# Antibody Fv design against a Jeotgalibacillus spore coat protein

Target, spore coat protein from Jeotgalibacillus: MPQNQTLSTKDALYIEDMLAWNLLAAKKTHHAASACQLPALKAQLEACCQMHSQHYRQLSQFLSGTAQSSTTVQ

Starting Fv, numbered sequentially along each chain: VH: QVQLQQSGPRLVRPSQTLSLTCAISGDSSTSELITRSWIRQSPSRGLEWLGRTYFSPELPNDYAVSVKSRITVNPDTSRNQFTLQLNSVTPEDTALYYCARGGLLLLVPPGLFLYWGQGTLVTVSS VL: QSALTQPASVSGSPGQSITISCTGTSSDIGRYNEVSWYQQHPDKAPKVLLYEVSRRRSGVSSRFSGSKSGNTASLTISGLQAEDQADYHCSSSTTGFEDVFGGGTKLTVL

Predicted starting complex, target first:
């Protein structure tokens, strides 16, 4: 369980940008995979999509744990 | 407290465009990465997610495959509003339409619908 | 169809526990931990009970719990009360950046 960590406003903004970048990369690779007709390349694009989706979710889950320690997040 | 207020016509003729607006008030969050979605409900299909906007120019909208060719969701960030446009409607588009707001994408996934509008029953008929 | 499968109805007596299932595929429930459960009383909008499979929204009773195994998520309501009588909907994200709902389950408290 993560400790109650203090995130600066700048740190939160950087992480927000990283989250958006990973989500965008996942959406772009998903779209490319959907249009791809070469099976091996399609599989690699889908794997890239999964990697970015996982990073997006890991970042979101980490911040969700930190935010739940605050008494005013609701 | 966050409240979503829907507006728009409740009767639409077949082949025309269904257009609804959702206005969000009481929202103290300043984050731009909060999703807004349209969801509809009918006895035959239950709840059906139609699409979302991220209120960010860098993230394109997502749409359900079933309506993707006919749907547009337009954000209006300056008025904290967003619209649904569904083209070429048929009686099968008759449903109770909801708008919904998610949470901060920092904290929750985009598919969580934390706040819902009051619902607008839209009938598609002659 | 891609909709998630829920039983059409379930029933229980006050004080009992019931479980509502929600079955999808490896492209939705089986892929991510982004299952949500909504309670809907007649003539009301749905309201979220659980998200991320098992996390309760603030203010939701601990009588509501969630889990998943493989492609099936479950909502368990313990200590049934009359006010639990409602429709219950599950949802999940998909690999296609869509959200899908189950068909809904009508819970009757006898």

All structures and binding outcomes here were computed by a model, and none was measured.

Round 1. Light-chain p.Glu34Trp (CDR-L1) was combined with light-chain p.Phe97Thr (CDR-L3). Glu34 had formed a salt bridge with target Arg57, and Phe97 had nestled among target Leu23, Ala26, Lys27, His30 and Cys49. The pair was predicted to weaken binding, so the starting design remained the template, the best design so far. The variant could not be placed reliably on the target, perhaps because it lost both a charge pair and an aromatic anchor.

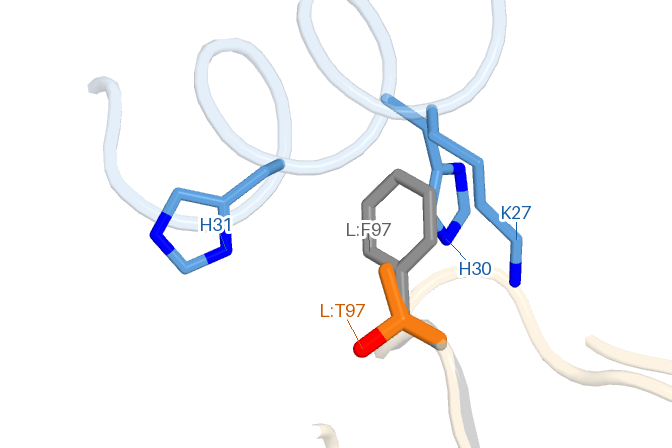
Light-chain p.Phe97Thr near target Lys27, His30 and His31, with the old binder overlaid on the new pose (old side chain gray, new orange, target residues blue). Only one of the repeated predictions is pictured each time, with dashes for its possible hydrogen bonds; the description keeps to bonds found in a majority of the models.

Round 2. Heavy-chain p.Leu105Val and p.Leu106Val shortened two CDR-H3 side chains. Leu105 had made a backbone hydrogen bond with target Ser60, while Leu106 had touched target Glu16 and Leu63. Predicted binding was essentially unchanged, and the template was kept. Val105 met target Leu23 and Val106 met target Leu19, with backbone hydrogen bonds to target Tyr56 and Ser60, respectively. The loop apparently exchanged its contacts for comparable ones.

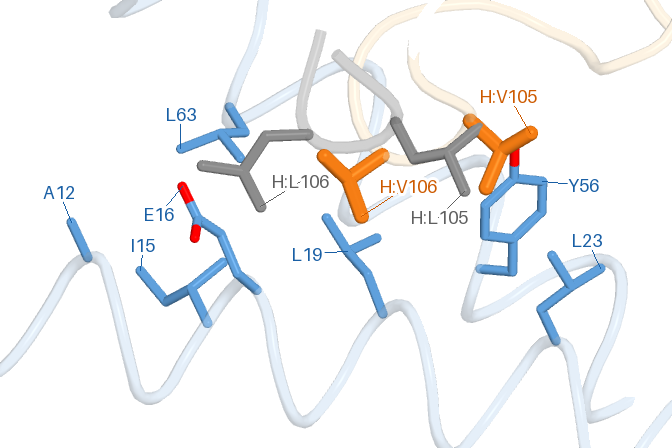
Heavy-chain p.Leu105Val and p.Leu106Val among target residues including Glu16, Leu19, Leu23, Tyr56 and Leu63.

Round 3. The heavy chain received p.Tyr54Asp in CDR-H2 and p.Pro109Val in CDR-H3. Tyr54 had rested against target Leu23, and Pro109 had only grazed target Tyr56. The modelled interface improved, and this variant became the template. Both new residues made only marginal contact, Asp54 with target Lys27 and Val109 with target Ser60 and Ser64. The pose shifted, giving heavy-chain Val108 a backbone hydrogen bond with target Ser60 but bringing heavy-chain Arg52 near the like charge of target Lys27. Removing proline may have let the loop settle differently, though neither substitution could be credited alone.

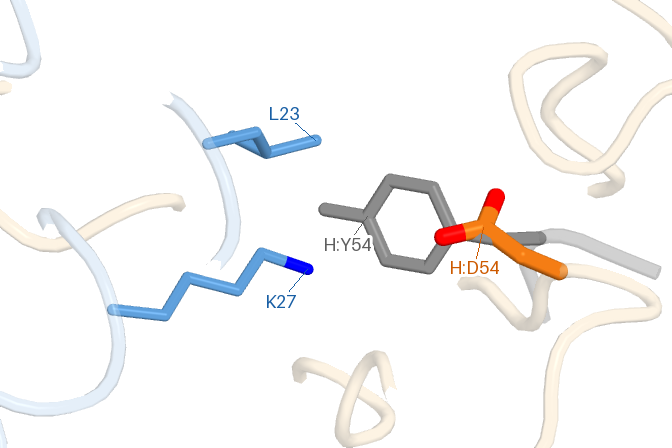
Heavy-chain p.Tyr54Asp beside target Leu23 and Lys27.

Round 4. Light-chain p.Glu52Asp (CDR-L2) and p.Phe97Ile were made together. Glu52 had hydrogen-bonded to target Ser64, and Phe97 had occupied its site around target Ala26, His30 and Cys49. The substitutions were predicted to destabilize the complex severely and were dropped. No dependable pose emerged. Aspartate may have been too short for the hydrogen bond, or branched isoleucine a poor substitute for a flat ring.

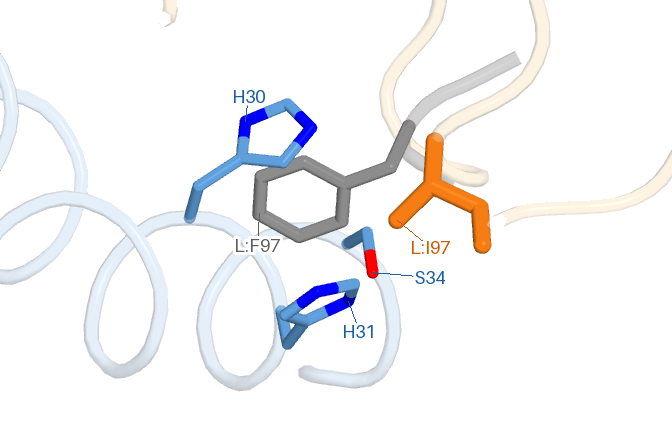
Light-chain p.Phe97Ile near target His30, His31 and Ser34, with the old binder overlaid on the new pose.

Round 5. Light-chain p.Arg55Tyr (CDR-L2) accompanied light-chain p.Phe97Asn. Arg55 had hydrogen-bonded to target Ser64, including its backbone, while Phe97 had covered the target patch around Ala26. Binding was predicted to be greatly impaired, and the template stood. The model found no convincing placement for the variant. A small polar amide probably suited the ring's site badly, although losing the arginine could also have mattered.

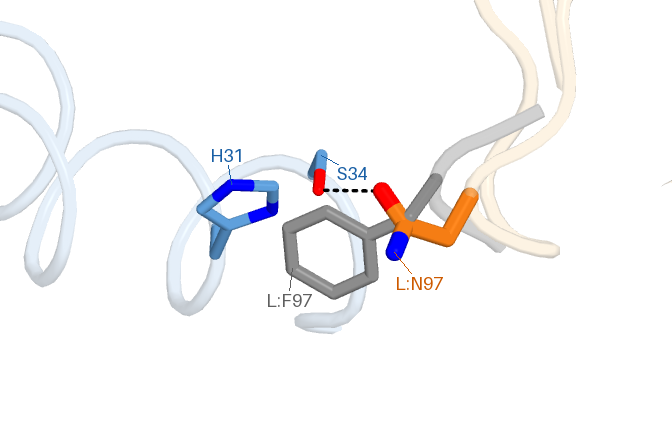
Light-chain p.Phe97Asn near target His31 and Ser34, with the old binder overlaid on the new pose.

Round 6. Light-chain p.Ser58Arg altered a CDR-L2 residue that had no persistent target contact in the template. The modelled interface was about as good as before, and the substitution was not adopted. Arginine likewise found no lasting partner, which probably explained why its length and charge mattered little.

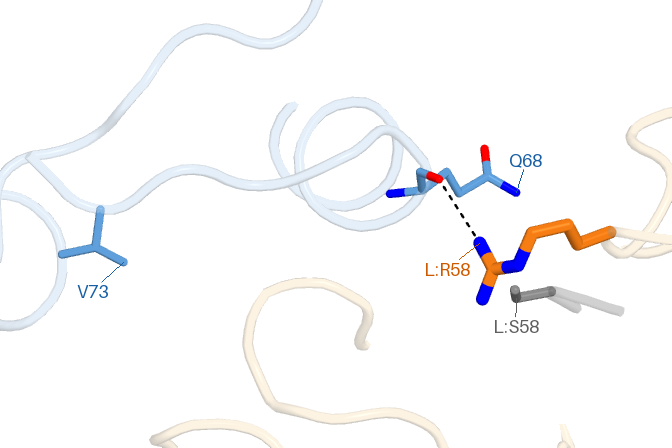
Light-chain p.Ser58Arg with target Gln68 and Val73.

Round 7. Heavy-chain p.Leu59Ser replaced a CDR-H2 leucine that had lain against target Leu23 and Leu24. Predicted binding held roughly level, leaving the template in place. Ser59 hydrogen-bonded to target Lys27, so a new polar contact may have offset the lost hydrophobic packing.

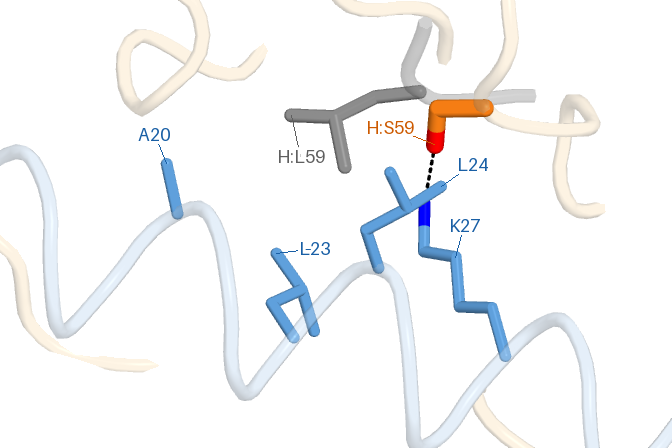
Heavy-chain p.Leu59Ser with target Ala20, Leu23, Leu24 and Lys27.

Round 8. The light chain received p.Arg31Asp (CDR-L1) and p.Glu52Thr. Arg31 had hydrogen-bonded to target Gln50, and Glu52 to target Ser64. The pair was predicted to leave the complex about equally stable and was not retained. In a shifted pose, Asp31 made a backbone hydrogen bond with target Arg57, Thr52 just brushed target Ser60, and heavy-chain Val108 lost its bond to that serine. Neither original light-chain hydrogen bond therefore seemed indispensable.

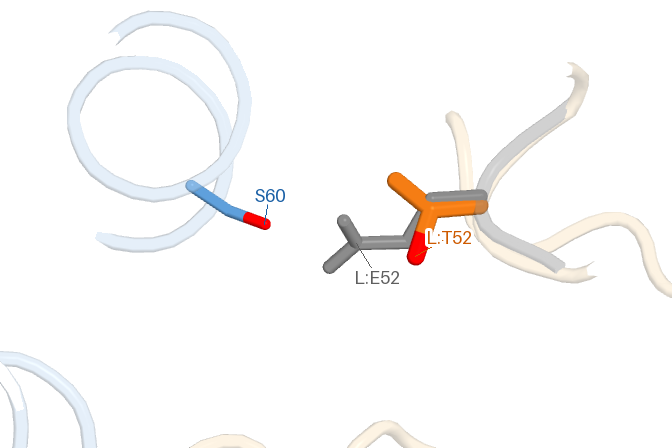
Light-chain p.Glu52Thr near target Ser60, with the old binder overlaid on the new pose.

Round 9. Heavy-chain p.Val108Ile (CDR-H3) was paired with light-chain p.Phe97Asn. Val108 had made a backbone hydrogen bond with target Ser60, and Phe97 had contacted target Leu23, Ala26, Lys27, His30 and Cys49. The modelled interface deteriorated sharply, and both were discarded. The pose was too uncertain to assign contacts. The asparagine shared with round 5 was the likelier cause, though it was not tested alone.

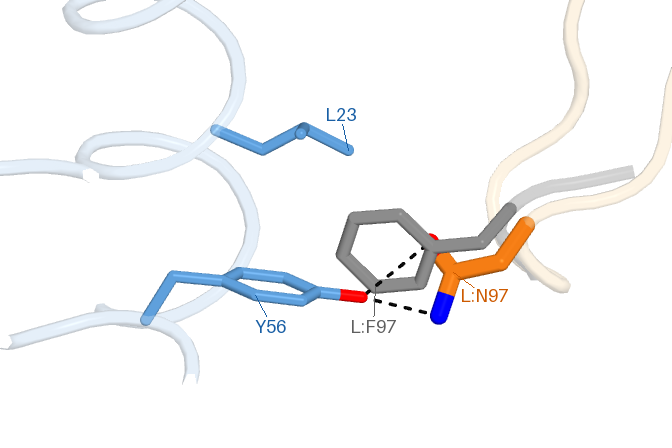
Light-chain p.Phe97Asn near target Leu23 and Tyr56, with the old binder overlaid on the new pose.

Round 10. Heavy-chain p.Leu59Asp and light-chain p.Tyr32Asp (CDR-L1) introduced two carboxylates. Leu59 had touched target Leu23 and Leu24, while Tyr32 had leaned on target Arg57. Together they were predicted to diminish binding greatly, so the template stayed. No trustworthy pose was obtained. Since serine had been tolerated at heavy-chain position 59, placing a charge beside the target leucines or removing the tyrosine ring seemed more plausible causes than simply losing leucine.

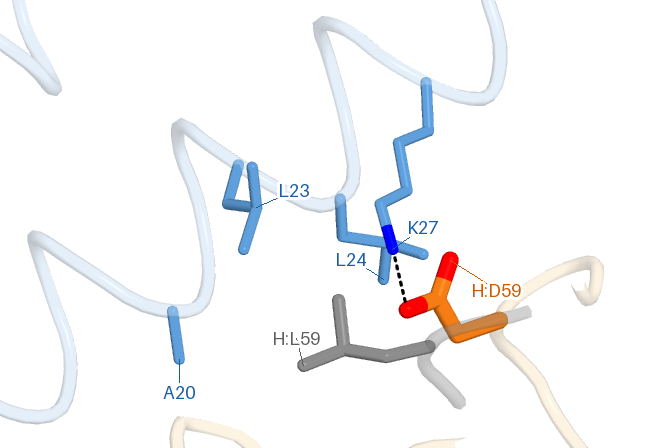
Heavy-chain p.Leu59Asp with target Ala20, Leu23, Leu24 and Lys27.

Round 11. Light-chain p.Tyr32Ser, made alone, replaced the ring that had rested on target Arg57. It was predicted to impair binding and was set aside. The variant's position on the target was uncertain. Tyrosine can offer arginine a broad aromatic face that serine lacks, and the same loss may have contributed in round 10.

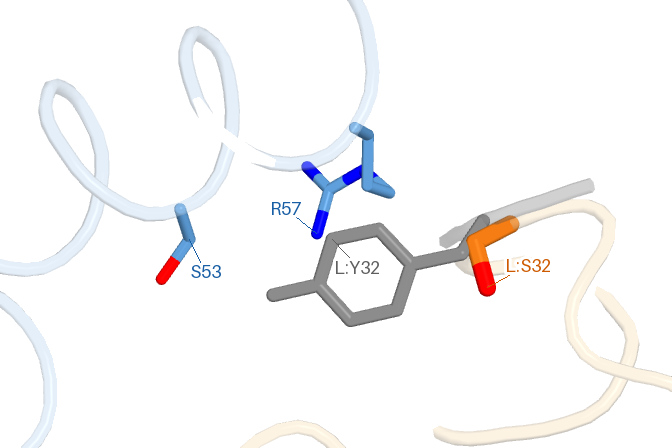
Light-chain p.Tyr32Ser with target Ser53 and Arg57.

Round 12. Heavy-chain p.Glu32Leu (CDR-H1) came with light-chain p.Arg31His. Glu32 had lacked a consistent target contact, whereas Arg31 had hydrogen-bonded to target Gln50. Little change in binding was predicted, and neither was carried forward. Leu32 also stayed unengaged, His31 preserved the bond to target Gln50, and light-chain Arg56 gained a backbone hydrogen bond with target Gln68. The largely conserved contacts probably accounted for the result.

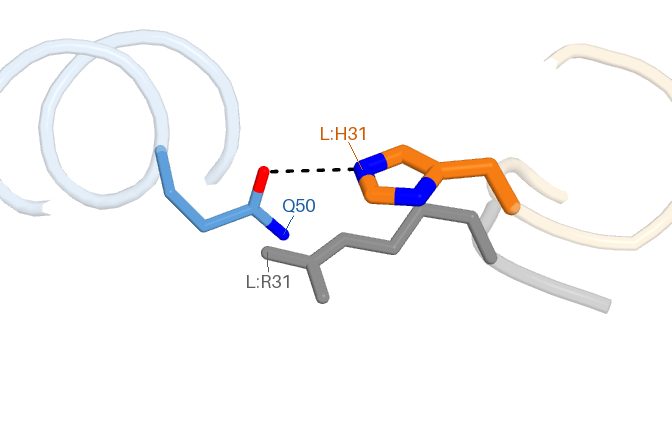
Light-chain p.Arg31His beside target Gln50.

Round 13. Heavy-chain p.Glu32Arg was combined with heavy-chain p.Asp54Tyr, which restored the starting tyrosine. Glu32 had no regular partner on the target, and Asp54 had scarcely reached target Lys27. The pair was predicted to strengthen binding greatly, and the variant became the template. Arg32 formed a salt bridge with target Asp17 and engaged target Glu16 through packing and a backbone hydrogen bond, while Tyr54 lay against target Leu23 and Lys27. Heavy-chain Leu105 gained contact with target Leu63, heavy-chain Leu106 bonded backbone to backbone with target Ser64, and heavy-chain Arg52 no longer sat close to target Lys27. A positive charge facing an acidic patch and renewed aromatic packing both plausibly helped, but their contributions were not separated.

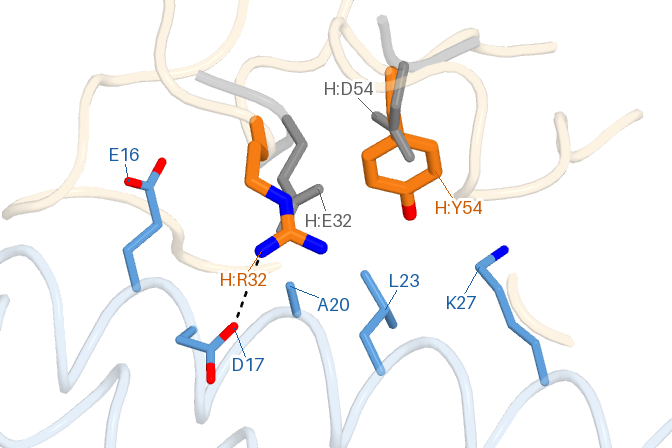
Heavy-chain p.Glu32Arg and p.Asp54Tyr with target Glu16, Asp17, Ala20, Leu23 and Lys27.

Round 14. Heavy-chain p.Ser31Tyr (CDR-H1) and light-chain p.Phe97Tyr were tried together. Ser31 had hydrogen-bonded to target Glu16, and Phe97 had sat against target Ala26, Lys27, His30 and Cys49. The complex was predicted to be strongly destabilized, and the template was retained. Tyr31 touched target Glu16 without the hydrogen bond, while Tyr97 reached target Leu23 but lost Cys49. The missing bond, an awkward fit for the added hydroxyl on Tyr97, or both may have been responsible.

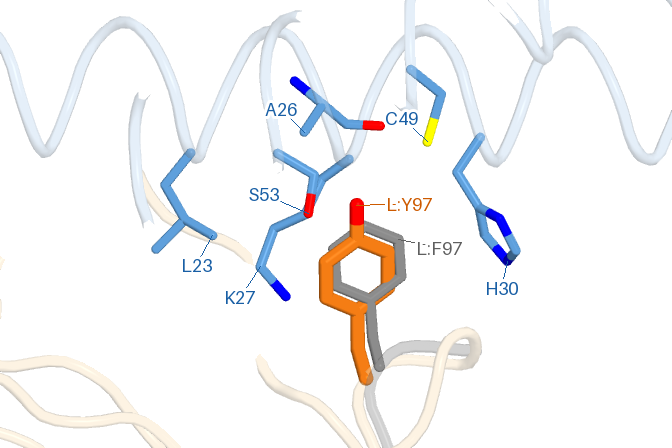
Light-chain p.Phe97Tyr among target Leu23, Ala26, Lys27, His30, Cys49 and Ser53.

Round 15. Light-chain p.Glu34Asp shortened the side chain that had packed against target Arg57 and formed a salt bridge with it. This single substitution was predicted to boost binding and entered the template. Asp34 kept both interactions. Heavy-chain Pro110 now also touched target Arg57, and light-chain Tyr32 gained a hydrogen bond to target Gln50 and contact with target Ser53, although heavy-chain Val108 no longer packed against target Ser60. The shorter acid probably let its neighbours settle closer to the helix.

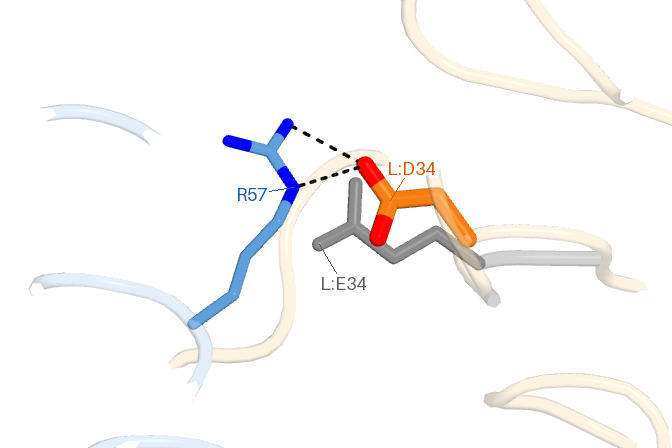
Light-chain p.Glu34Asp beside target Arg57.

Round 16. Heavy-chain p.Val108Pro and p.Leu112Tyr both fell in CDR-H3. Val108 had touched target Leu19 and made a backbone hydrogen bond with target Tyr56, while Leu112 had no sustained contact. The modelled interface deteriorated, and the pair was rejected. Pro108 made a backbone hydrogen bond with target Ser60 instead, and Tyr112 remained unengaged. Heavy-chain Leu107 reached target Leu63, but heavy-chain Leu105 lost target Ala12, Glu16 and Leu63. Proline, with its constrained backbone and no amide hydrogen, may have reshaped the loop, though an indirect effect of the tyrosine was possible.

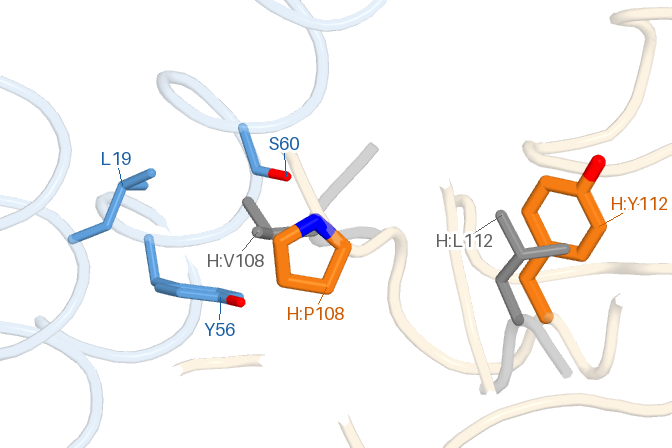
Heavy-chain p.Val108Pro and p.Leu112Tyr with target Leu19, Tyr56 and Ser60.

Round 17. Light-chain p.Arg56Tyr (CDR-L2) was joined by light-chain p.Phe97Tyr. Arg56 had made a backbone hydrogen bond with target Gln68, and Phe97 had contacted target Ala26, Lys27, His30 and Cys49. The substitutions were predicted to weaken binding severely and were not kept. Tyr56 only skimmed target Gln68. Tyr97 hydrogen-bonded to target Ser53 but again lost Cys49, and light-chain Tyr32 lost its bond to target Gln50. Together with round 14, this suggested that the site preferred a ring without a hydroxyl, although both rounds included a second substitution.

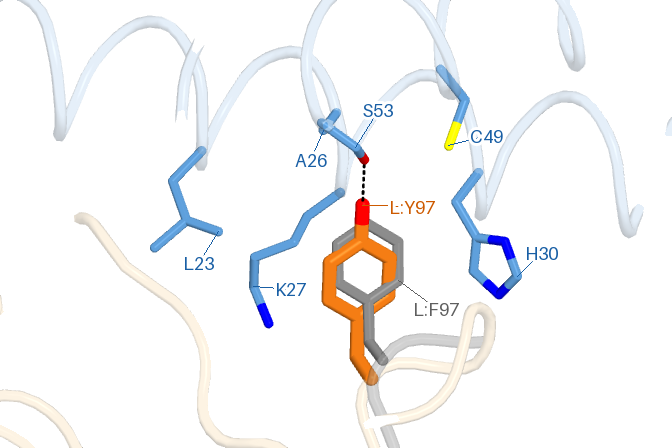
Light-chain p.Phe97Tyr with target Leu23, Ala26, Lys27, His30, Cys49 and Ser53.

The best design overall was the template from round 15, carrying heavy-chain p.Glu32Arg and p.Pro109Val and light-chain p.Glu34Asp. Its interface was modelled with confidence, and it was predicted to bind far better than the starting Fv.

Final sequence: VH: QVQLQQSGPRLVRPSQTLSLTCAISGDSSTSRLITRSWIRQSPSRGLEWLGRTYFSPELPNDYAVSVKSRITVNPDTSRNQFTLQLNSVTPEDTALYYCARGGLLLLVVPGLFLYWGQGTLVTVSS VL: QSALTQPASVSGSPGQSITISCTGTSSDIGRYNDVSWYQQHPDKAPKVLLYEVSRRRSGVSSRFSGSKSGNTASLTISGLQAEDQADYHCSSSTTGFEDVFGGGTKLTVL

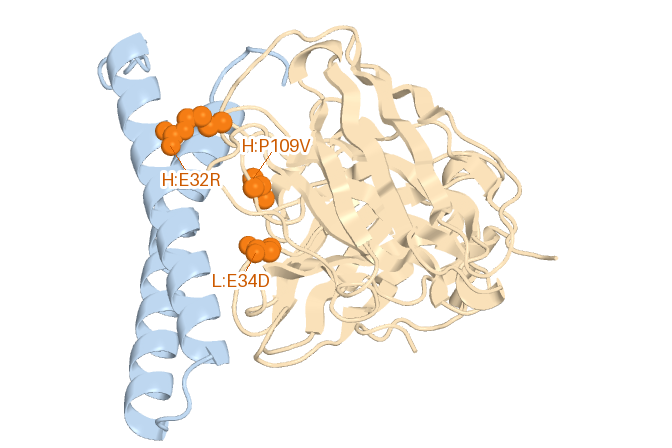
The whole final complex, with the target pale blue, the binder pale orange and side chains that differ from the start as orange spheres.

Against this helical surface, the predictions favored aromatic packing flanked by complementary charges. Light-chain position 97 appeared to need phenylalanine against target Ala26, Lys27, His30 and Cys49. Target Arg57 was best served by an aromatic ring at light-chain position 32 and a short acid at light-chain position 34, both supported by single substitutions. On the heavy chain, the favored combination put Arg32 and a small hydrogen-bonding Ser31 at the acidic target Glu16 and Asp17 patch, Tyr54 on target Leu23 and Lys27, and framework Asp62 opposite that lysine. Nonpolar heavy-chain Leu105, Leu106, Val108 and Pro110 covered the surface around target Leu19, Tyr56 and Leu63, while polar CDR-L2 residues met target Ser64 and Gln68.

The predictions argued against threonine, isoleucine, asparagine or tyrosine at light-chain position 97, though each came with another substitution. They also disfavored removing the ring of light-chain Tyr32 and, less certainly, placing proline at heavy-chain position 108. Light-chain positions 31 and 58 tolerated the changes tried, and heavy-chain position 59 accepted serine, all without predicted gain.